# Antibody Fv variants against a biotin carboxyl carrier protein

The target is the biotin carboxyl carrier protein subunit of *Bradyrhizobium* acetyl-CoA carboxylase.

Target sequence: MPDIRIVTEVAGRVCAIPVQVGGSVADGDDVAIVEAMKMEIPVPSPAAGTIKSLLVKLDDVVAEGQAIAIVAS

Starting Fv, numbered sequentially along each chain: VH: EVQLVESGGGLVKPGGSLRLSCAASGFTIGDYTLHWVRQTPEKRLEWVATIRAGDGDTYFPDSVKGRFTISRDNAKNSLYLQMNSLRAEDTAVYYCARENLNDGDILITYVDVWGQGTTVTVSS VL: DIVMTQTPLSLSVTPGQPASISCKSSQRPQKRKRFKRYNWYLQKPGQSPQLLIYYKTYRASGVPDRFSGSGSGTDFTLKISRVEAEDVGVYYCMQHTYSSITFGGGTKVEIK

Folding the sequences together gives this model.
């Protein structure tokens, strides 16, 4: 089963991580939240699965297209 | 022990001004996002002001925007609400409240600590 | 603007029986989803509000496991599996964003 890279579409600061490694996500569930331009923008999982790894920490500055998590489906 | 203690409430006539204070202990006030929330005589809870941690950006609902300002004094570890052009509908118990990061299962913030409140009455 | 509609307005419960409180959030159409936090608070008589549930389902520290939160989309429920005398007070749901907070109208819970 191929792993899924969860990437952010916006650059900014990671301000929340509402999941844990080993936790389950549904399609569309928020994996991380990026603060940009005074907004909190979710980075959702495109599919159901289990969080295999988190590639970012709270307060990390991330670039557009940067991977933030790996989901095993 | 984290505490927030409000003061400065009282009776004021419509059109008047009042400044509320919130003394914080057990944490450094500038490191946290802080809010003022009021409770009307009908027991509704209404948010009235926010000051963000760090940059200190402020936010207000339309009902008080332009009349209320929020500020902090890091040296005194205190939060303030300046209320101008007061109206009868501003009558409420005013709470200050802290937003804190959950240090555990998931990493999100929530409003965790409230003060005891100070009463503002706006009446002719 | 966001409206949080909370039902019922009051609830009279025999001790040991369950209670359920519903909260519904209105939402204007937006081009981009914004992160929203949904929480539940209890205000006991003579006290300040205290956090019970954060992010829909997580119990705050020290909150008994008879309290549970659930919900999906804009519909959220707080359940008390067995109401005790200490659970009396007014319960509020809350939606919290980067720049705003909105409360439900409150549900008064009493023992009969």
């Amino acid at each position: 089963m191929p792993d899924i890279r969860i990437v952010t579409e916006v650059a900014g600061r990671v301000c929340a991580i509402p999941v844990q490694v080993g936790g389950s996500v549904a399609d569309g569930d928020d994996v991380a939240i990026v603060e940009a331009m005074k907004m909190e923008i979710p980075v959702p999982s495109p599919a159901a699965g289990t969080i295999k790894s988190l590639l970012v920490k709270l307060d990390d500055v991330v670039a557009e297209g940067q991977a933030i998590a790996i989901v095993a489906s | 022990e984290v505490q927030l203690v409000e003061s400065g409430g009282g009776l004021v006539k419509p059109g008047g001004s009042l400044r509320l204070s919130c003394a914080a202990s057990g944490f450094t006030i500038g490191d946290y996002t802080l809010h003022w929330v009021r409770q009307t005589p009908e027991k509704r809870l209404e948010w009235v002001a926010t000051i963000r941690a760090g940059d200190g950006d402020t936010y207000f609902p339309d009902s008080v925007k332009g009349r209320f300002t929020i500020s902090r004094d890091n040296a005194k570890n205190s939060l303030y609400l300046q209320m101008n052009s007061l109206r009868a509908e501003d009558t409420a118990v005013y709470y200050c409240a802290r937003e804190n990061l959950n240090d555990g299962d998931i990493l999100i913030t929530y409003v965790d600590v409230w003060g005891q409140g100070t009463t503002v009455t706006v009446s002719s | 603007d966001i409206v949080m509609t909370q039902t019922p307005l009051s609830l009279s419960v025999t001790p040991g029986q369950p209670a359920s409180i519903s909260c519904k959030s209105s939402q204007r159409p937006q081009k981009r989803k914004r992160f929203k936090r949904y929480n539940w608070y209890l205000q006991k008589p003579g006290q300040s509000p205290q956090l019970l549930i954060y992010y829909k389902t997580y119990r705050a520290s020290g909150v008994p496991d008879r309290f549970s939160g659930s919900g999906s989309g804009t519909d959220f429920t707080l359940k008390i599996s067995r109401v005790e005398a200490e659970d009396v007070g007014v319960y509020y749901c809350m939606q919290h964003t980067y720049s705003s907070i909105t409360f439900g109208g409150g549900t008064k819970v009493e023992i009969k």

All structures and effects on binding described here are computational predictions, not measurements.

## Heavy p.Asp105Pro

Were the binder to take on heavy p.Asp105Pro, predicted binding would be about the same. In CDR-H3, Asp105 makes a backbone hydrogen bond to target Gln20, whereas proline only grazes target Val19 and Gln20. That bond appears dispensable. The starting Fv remains the working design.

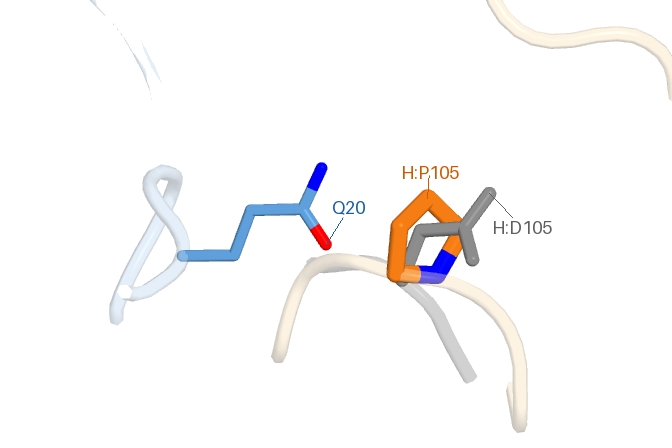
Heavy p.Asp105Pro beside target Gln20, with the old side chain gray, the new one orange and target residues blue. Throughout, dashed lines are the polar contacts of just the one model drawn; a bond that most other predictions lack is treated as absent in the text.

## Light p.Arg34Val

With light p.Arg34Val in place, predicted binding rises. This CDR-L1 arginine rests against target Met39, while valine just brushes target Glu40 and Pro42. Light Arg32 and Tyr98 now reach the methionine instead, so the shorter side chain may let its neighbors settle around it. The edit enters the working design.

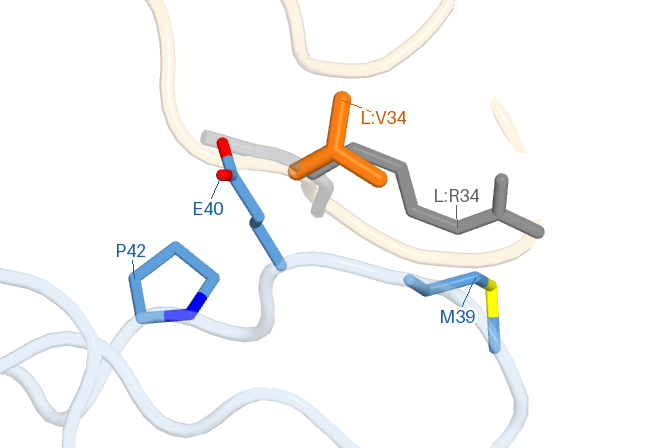
Light p.Arg34Val with target Met39, Glu40 and Pro42.

## Heavy p.Asp105Met and light p.Tyr98Trp

The affinity of the variant with heavy p.Asp105Met and light p.Tyr98Trp is estimated to be far below the working design's. Heavy Met105 keeps the backbone hydrogen bond to target Gln20. In CDR-L3, tryptophan trades target Met39 for Glu35 and adds hydrogen bonds involving target Lys38 and Glu40. The larger ring may fit poorly, though neither edit can be blamed alone. Both are dropped.

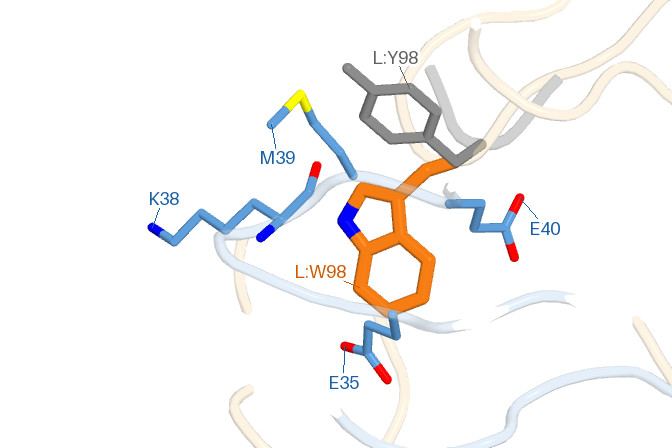
Light p.Tyr98Trp with target Glu35, Lys38, Met39 and Glu40.

## Light p.Arg37Tyr

Light p.Arg37Tyr makes modelled binding much weaker. A CDR-L1 salt bridge to target Glu40 becomes a hydrogen bond and ring contact. Light Phe35 gains target Asp30 and Pro42, but light Tyr98 loses target Met39. A bulky neutral ring probably suits this acidic spot less than a flexible, positive side chain. Arginine stays.

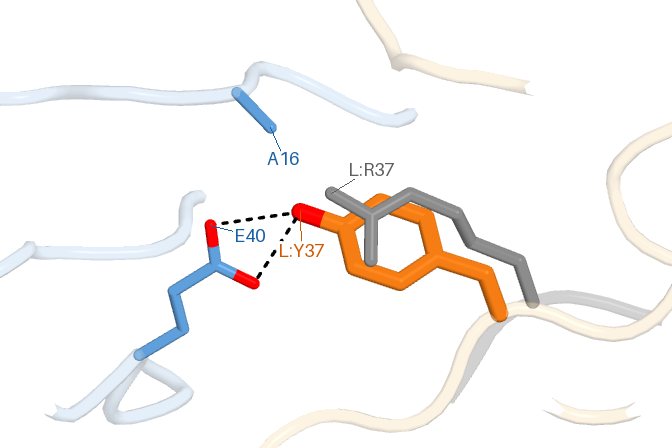
Light p.Arg37Tyr near target Ala16 and Glu40.

## Heavy p.Asp105Leu and light p.Phe35Trp

In the variant with heavy p.Asp105Leu and light p.Phe35Trp, the predicted interaction is roughly preserved. Leucine gives up the hydrogen bond to target Gln20. In CDR-L1, tryptophan keeps target Ile33 and the main-chain pairing with target Glu40, while its packing shifts from target Pro18 to Ala16 and Glu40. There seems to be room for a larger ring, but neither edit is adopted.

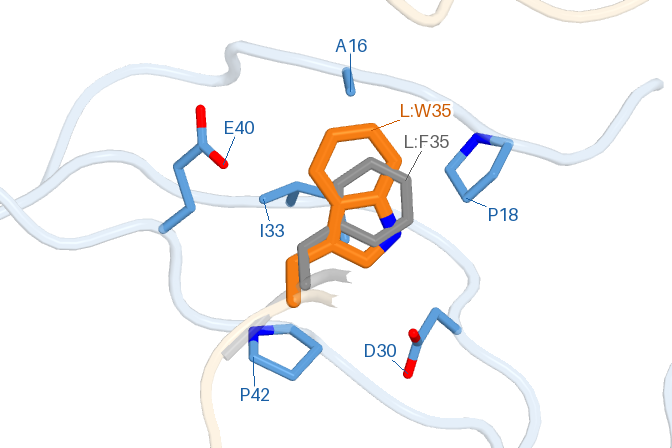
Light p.Phe35Trp with target Ala16, Pro18, Ile33 and Glu40.

## Heavy p.Asp55Trp and light p.Tyr98Val

Were the binder to take on heavy p.Asp55Trp and light p.Tyr98Val, the expected result would be a large loss of binding. Beforehand, Asp55 in CDR-H2 lightly touches target Lys38, and light Tyr98 covers target Lys38, Met39 and Glu40. The variant cannot be placed reliably, so its contacts are unknown. Losing either the ring or the negative charge could matter, and both edits are discarded.

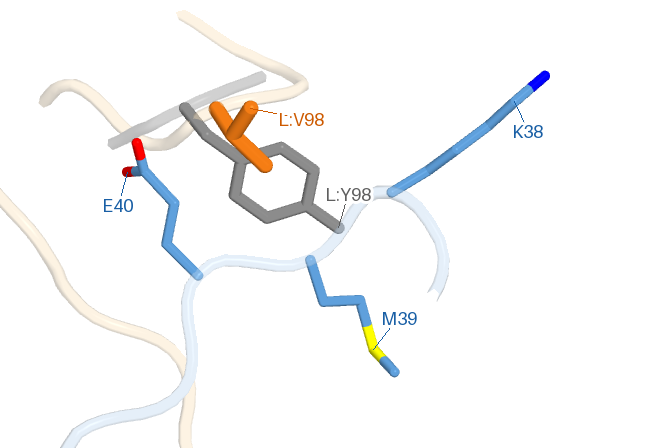
Light p.Tyr98Val with target Lys38, Met39 and Glu40.

## Heavy p.Asp105Pro and light p.Arg32Ile

With heavy p.Asp105Pro and light p.Arg32Ile in place, computed binding rises. Proline again forfeits the hydrogen bond to target Gln20. In CDR-L1, isoleucine keeps target Met39 and lets go of target Ile41. Since proline alone is neutral in the starting Fv, isoleucine is the likelier contributor, perhaps as a better hydrophobic match for methionine. Both edits are carried forward.

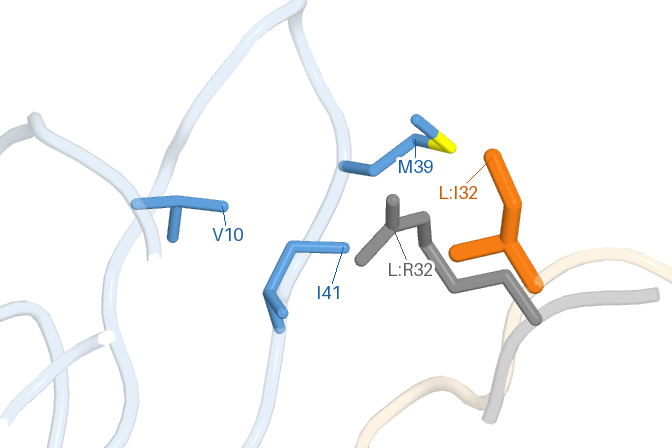
Light p.Arg32Ile with target Val10, Met39 and Ile41.

## Heavy p.Asp55Ser and light p.Phe35Val

Affinity with heavy p.Asp55Ser and light p.Phe35Val is estimated to be much lower than the working design's. Serine removes the salt bridge that heavy Asp55 now makes with target Lys38. Valine retains the main-chain bond to target Glu40 but no longer reaches target Pro18. Heavy Arg52 also loses its salt bridge to that glutamate and approaches the like charge of target Arg13. The damage appears spread across charge pairing and packing, and neither edit is kept.

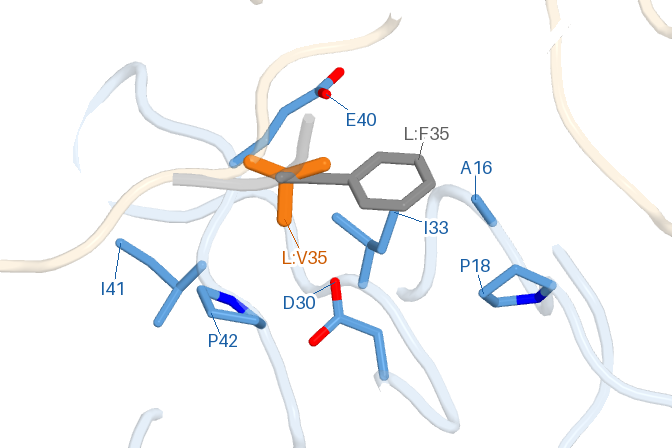
Light p.Phe35Val with target Pro18, Ile33, Glu40 and Pro42.

## Light p.Tyr98Arg

Light p.Tyr98Arg makes little difference to predicted binding. Arginine lies along target Lys38, Met39 and Glu40 as tyrosine does, and adds a salt bridge to target Glu35. Heavy Arg52 meanwhile loses its bridge to target Glu40, which may cancel the gain. The working design keeps tyrosine.

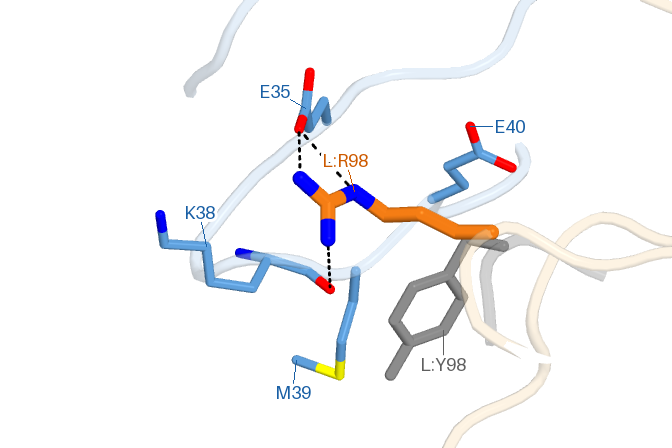
Light p.Tyr98Arg with target Glu35, Lys38, Met39 and Glu40.

## Heavy p.Leu34Met and p.Leu107Tyr

In the variant with heavy p.Leu34Met and p.Leu107Tyr, the modelled interaction holds about steady. Position 34 in CDR-H1 has no lasting target contact with either residue. In CDR-H3, tyrosine loses target Leu58 but preserves packing and main-chain hydrogen bonding with target Ile17, which may be this position's main role. Neither edit is retained.

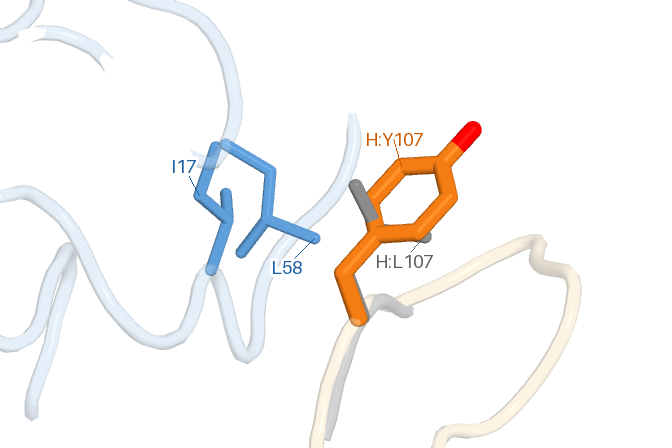
Heavy p.Leu107Tyr with target Ile17 and Leu58.

## Heavy p.Arg52Tyr and p.Pro105Gly

Were the binder to acquire heavy p.Arg52Tyr and p.Pro105Gly, the predicted result would be weaker binding. Tyrosine in CDR-H2 makes no stable contact to replace arginine's salt bridge with target Glu40. Glycine, like proline, only skims target Gln20. The missing charge pair or a more flexible CDR-H3 could be responsible. The working design is unchanged.

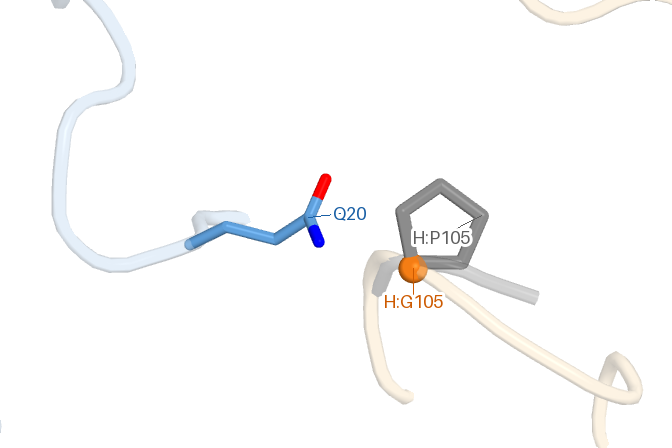
Heavy p.Pro105Gly beside target Gln20.

## Heavy p.Arg52Glu and light p.Tyr55Arg

With heavy p.Arg52Glu and light p.Tyr55Arg in place, predicted binding falls sharply. The edits replace a salt-bridge partner of target Glu40 and a CDR-L2 ring lying against target Pro18. No dependable arrangement of the complex emerges, so repulsion between glutamates and an unwelcome charge beside proline are only plausible explanations. Both edits are set aside.

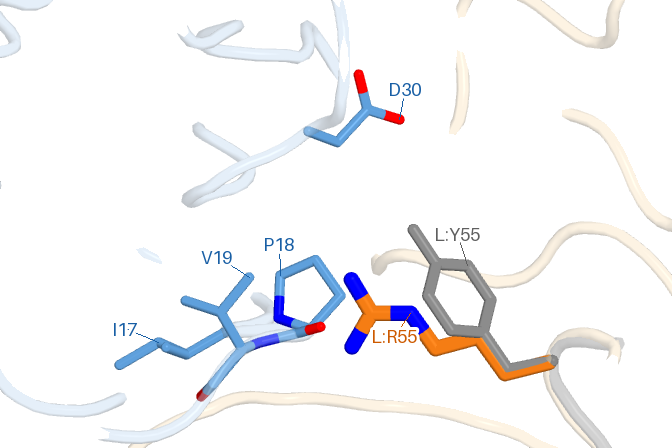
Light p.Tyr55Arg, laid onto the earlier design's pose, with target Ile17, Pro18, Val19 and Asp30.

## Heavy p.Pro105Leu and light p.Tyr55Leu

The variant with heavy p.Pro105Leu and light p.Tyr55Leu has an estimated affinity far below the working design's. Heavy Leu105 contacts target Gln20 more fully, and light Leu55 still meets target Pro18. However, heavy Ile108 and light Phe35 both come away from that proline. The tyrosine may help organize this cluster, although its role is not isolated. Neither edit goes forward.

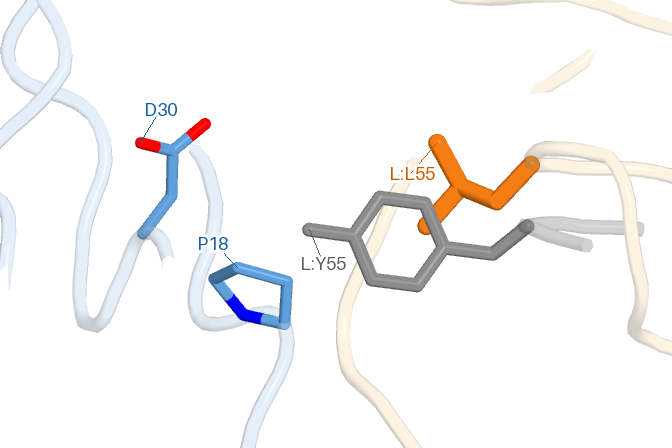
Light p.Tyr55Leu with target Pro18 and Asp30.

## Light p.Phe35Tyr and p.Tyr55Thr

Together, light p.Phe35Tyr and p.Tyr55Thr make computed binding much weaker. Light Tyr35 keeps its main-chain bond and sits against target Asp30, Ile33 and Glu40, but neither edited residue still reaches target Pro18. Uncovering that proline may outweigh a new hydrogen bond from light Tyr98 to target Glu35. The pair is dropped.

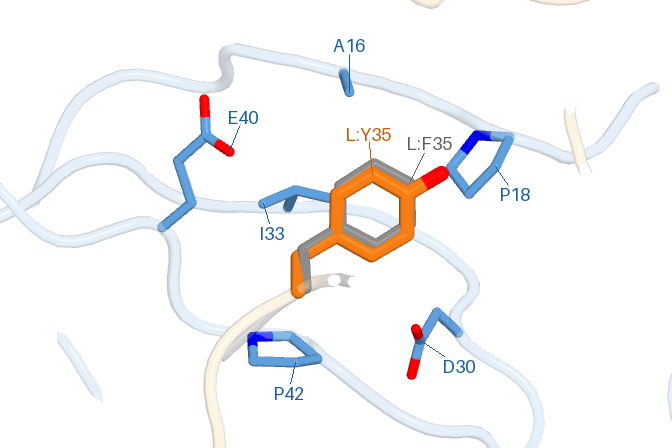
Light p.Phe35Tyr with target Pro18, Asp30, Ile33 and Glu40.

## Heavy p.Leu107Tyr and p.Thr109Ser

In the variant with heavy p.Leu107Tyr and p.Thr109Ser, the predicted interaction is essentially preserved. Tyrosine again holds target Ile17 and loses target Leu58, while position 109 in CDR-H3 has no consistent contact before or after. Heavy Ile108 slips off target Pro18, suggesting that this particular contact can be spared. The working design stands.

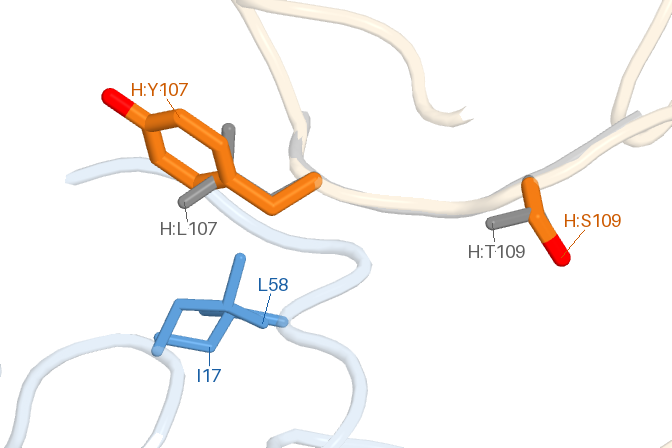
Heavy p.Leu107Tyr and p.Thr109Ser with target Ile17 and Leu58.

## Heavy p.Asn102Ser and light p.Arg37Lys

Were the binder to take on heavy p.Asn102Ser and light p.Arg37Lys, binding would be expected to improve. Neither asparagine nor serine at this CDR-H3 position steadily touches the target, and lysine gives up arginine's salt bridge to target Glu40 while keeping its charge. Heavy Pro105 settles against target Gln20, but the contacts do not readily explain the gain. Both edits join the working design.

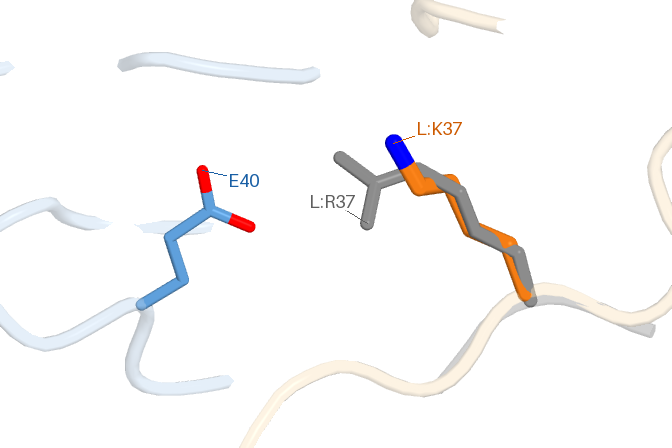
Light p.Arg37Lys near target Glu40.

## Heavy p.Ile106Val and light p.Ile32Gly

With heavy p.Ile106Val and light p.Ile32Gly in place, modelled binding falls steeply. Valine in CDR-H3 maintains contact with target Pro18 and Val19. Glycine loses target Met39 and merely grazes target Pro42, and light Phe35 leaves target Pro18. Lost packing and a looser CDR-L1 seem the likelier cause, though valine may contribute. Both isoleucines stay.

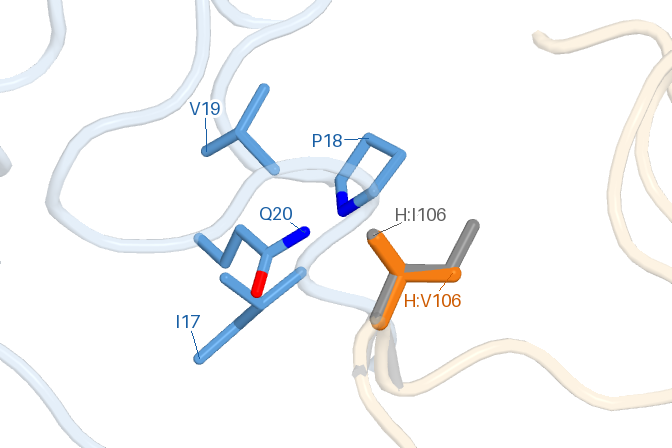
Heavy p.Ile106Val with target Ile17, Pro18, Val19 and Gln20.

## Light p.Val34Ala and p.Tyr98Phe

Affinity with light p.Val34Ala and p.Tyr98Phe is estimated to be lower than the working design's. Alanine, like valine, only brushes target Glu40 and Pro42, while phenylalanine keeps target Lys38 and Glu40 but loses Met39. Light Phe35 loses target Pro18 and its main-chain bond to target Glu40, suggesting that CDR-L1 shifts. Neither edit is adopted.

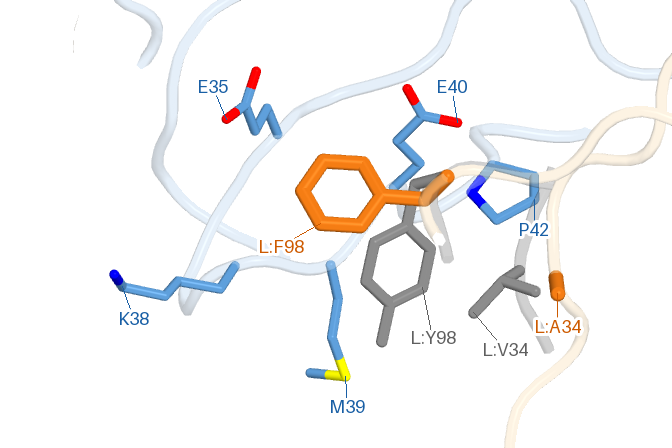
Light p.Tyr98Phe and p.Val34Ala with target Glu35, Lys38, Met39, Glu40 and Pro42.

## The resulting design

The best design overall carries heavy p.Asn102Ser and p.Asp105Pro with light p.Arg32Ile, p.Arg34Val and p.Arg37Lys. Its predicted binding is far better than that of the starting Fv, and its interface is modelled with confidence.

Final sequence: VH: EVQLVESGGGLVKPGGSLRLSCAASGFTIGDYTLHWVRQTPEKRLEWVATIRAGDGDTYFPDSVKGRFTISRDNAKNSLYLQMNSLRAEDTAVYYCARENLSDGPILITYVDVWGQGTTVTVSS VL: DIVMTQTPLSLSVTPGQPASISCKSSQRPQKIKVFKKYNWYLQKPGQSPQLLIYYKTYRASGVPDRFSGSGSGTDFTLKISRVEAEDVGVYYCMQHTYSSITFGGGTKVEIK

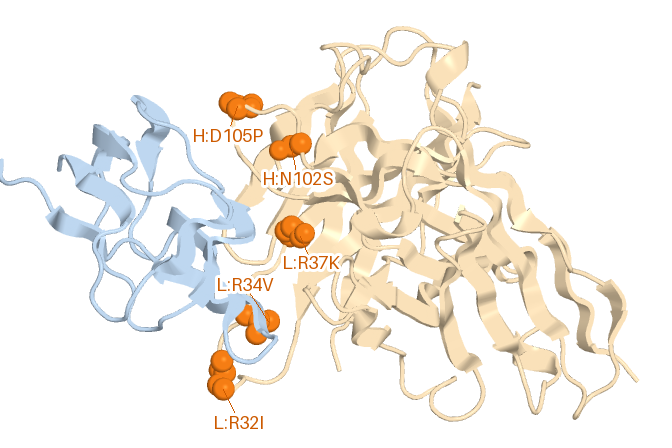
The final complex, with the target pale blue, the binder pale orange and side chains that differ from the start as orange spheres.

## What this target wants from a binder

The predictions favor hydrophobic cover around target Pro18, supplied by heavy Ile106 and Ile108 and the rings of light Phe35 and Tyr55. Heavy Leu101 extends the packing to target Leu58. Main-chain hydrogen bonds join heavy 107 to target Ile17 and light 35 to target Glu40. In paired edits, the former position tolerates tyrosine and the latter tryptophan.

Around target Met39, they favor isoleucine at light 32, valine at light 34, and tyrosine or arginine at light 98. Heavy Arg52 and Asp57 provide complementary charges for target Glu40 and Lys38, respectively. Light 37 appears to prefer a positive side chain even without a steady salt bridge, while heavy 105 can do without its hydrogen bond.

The predictions disfavor tyrosine at light 37. They also argue against removing the rings at light 35 or 55, the charge at heavy 52 or 55, or the side chain at light 32, and against tryptophan, valine or phenylalanine at light 98. Apart from the warning on light 37, these cautions rest on paired edits, so each position's share remains uncertain.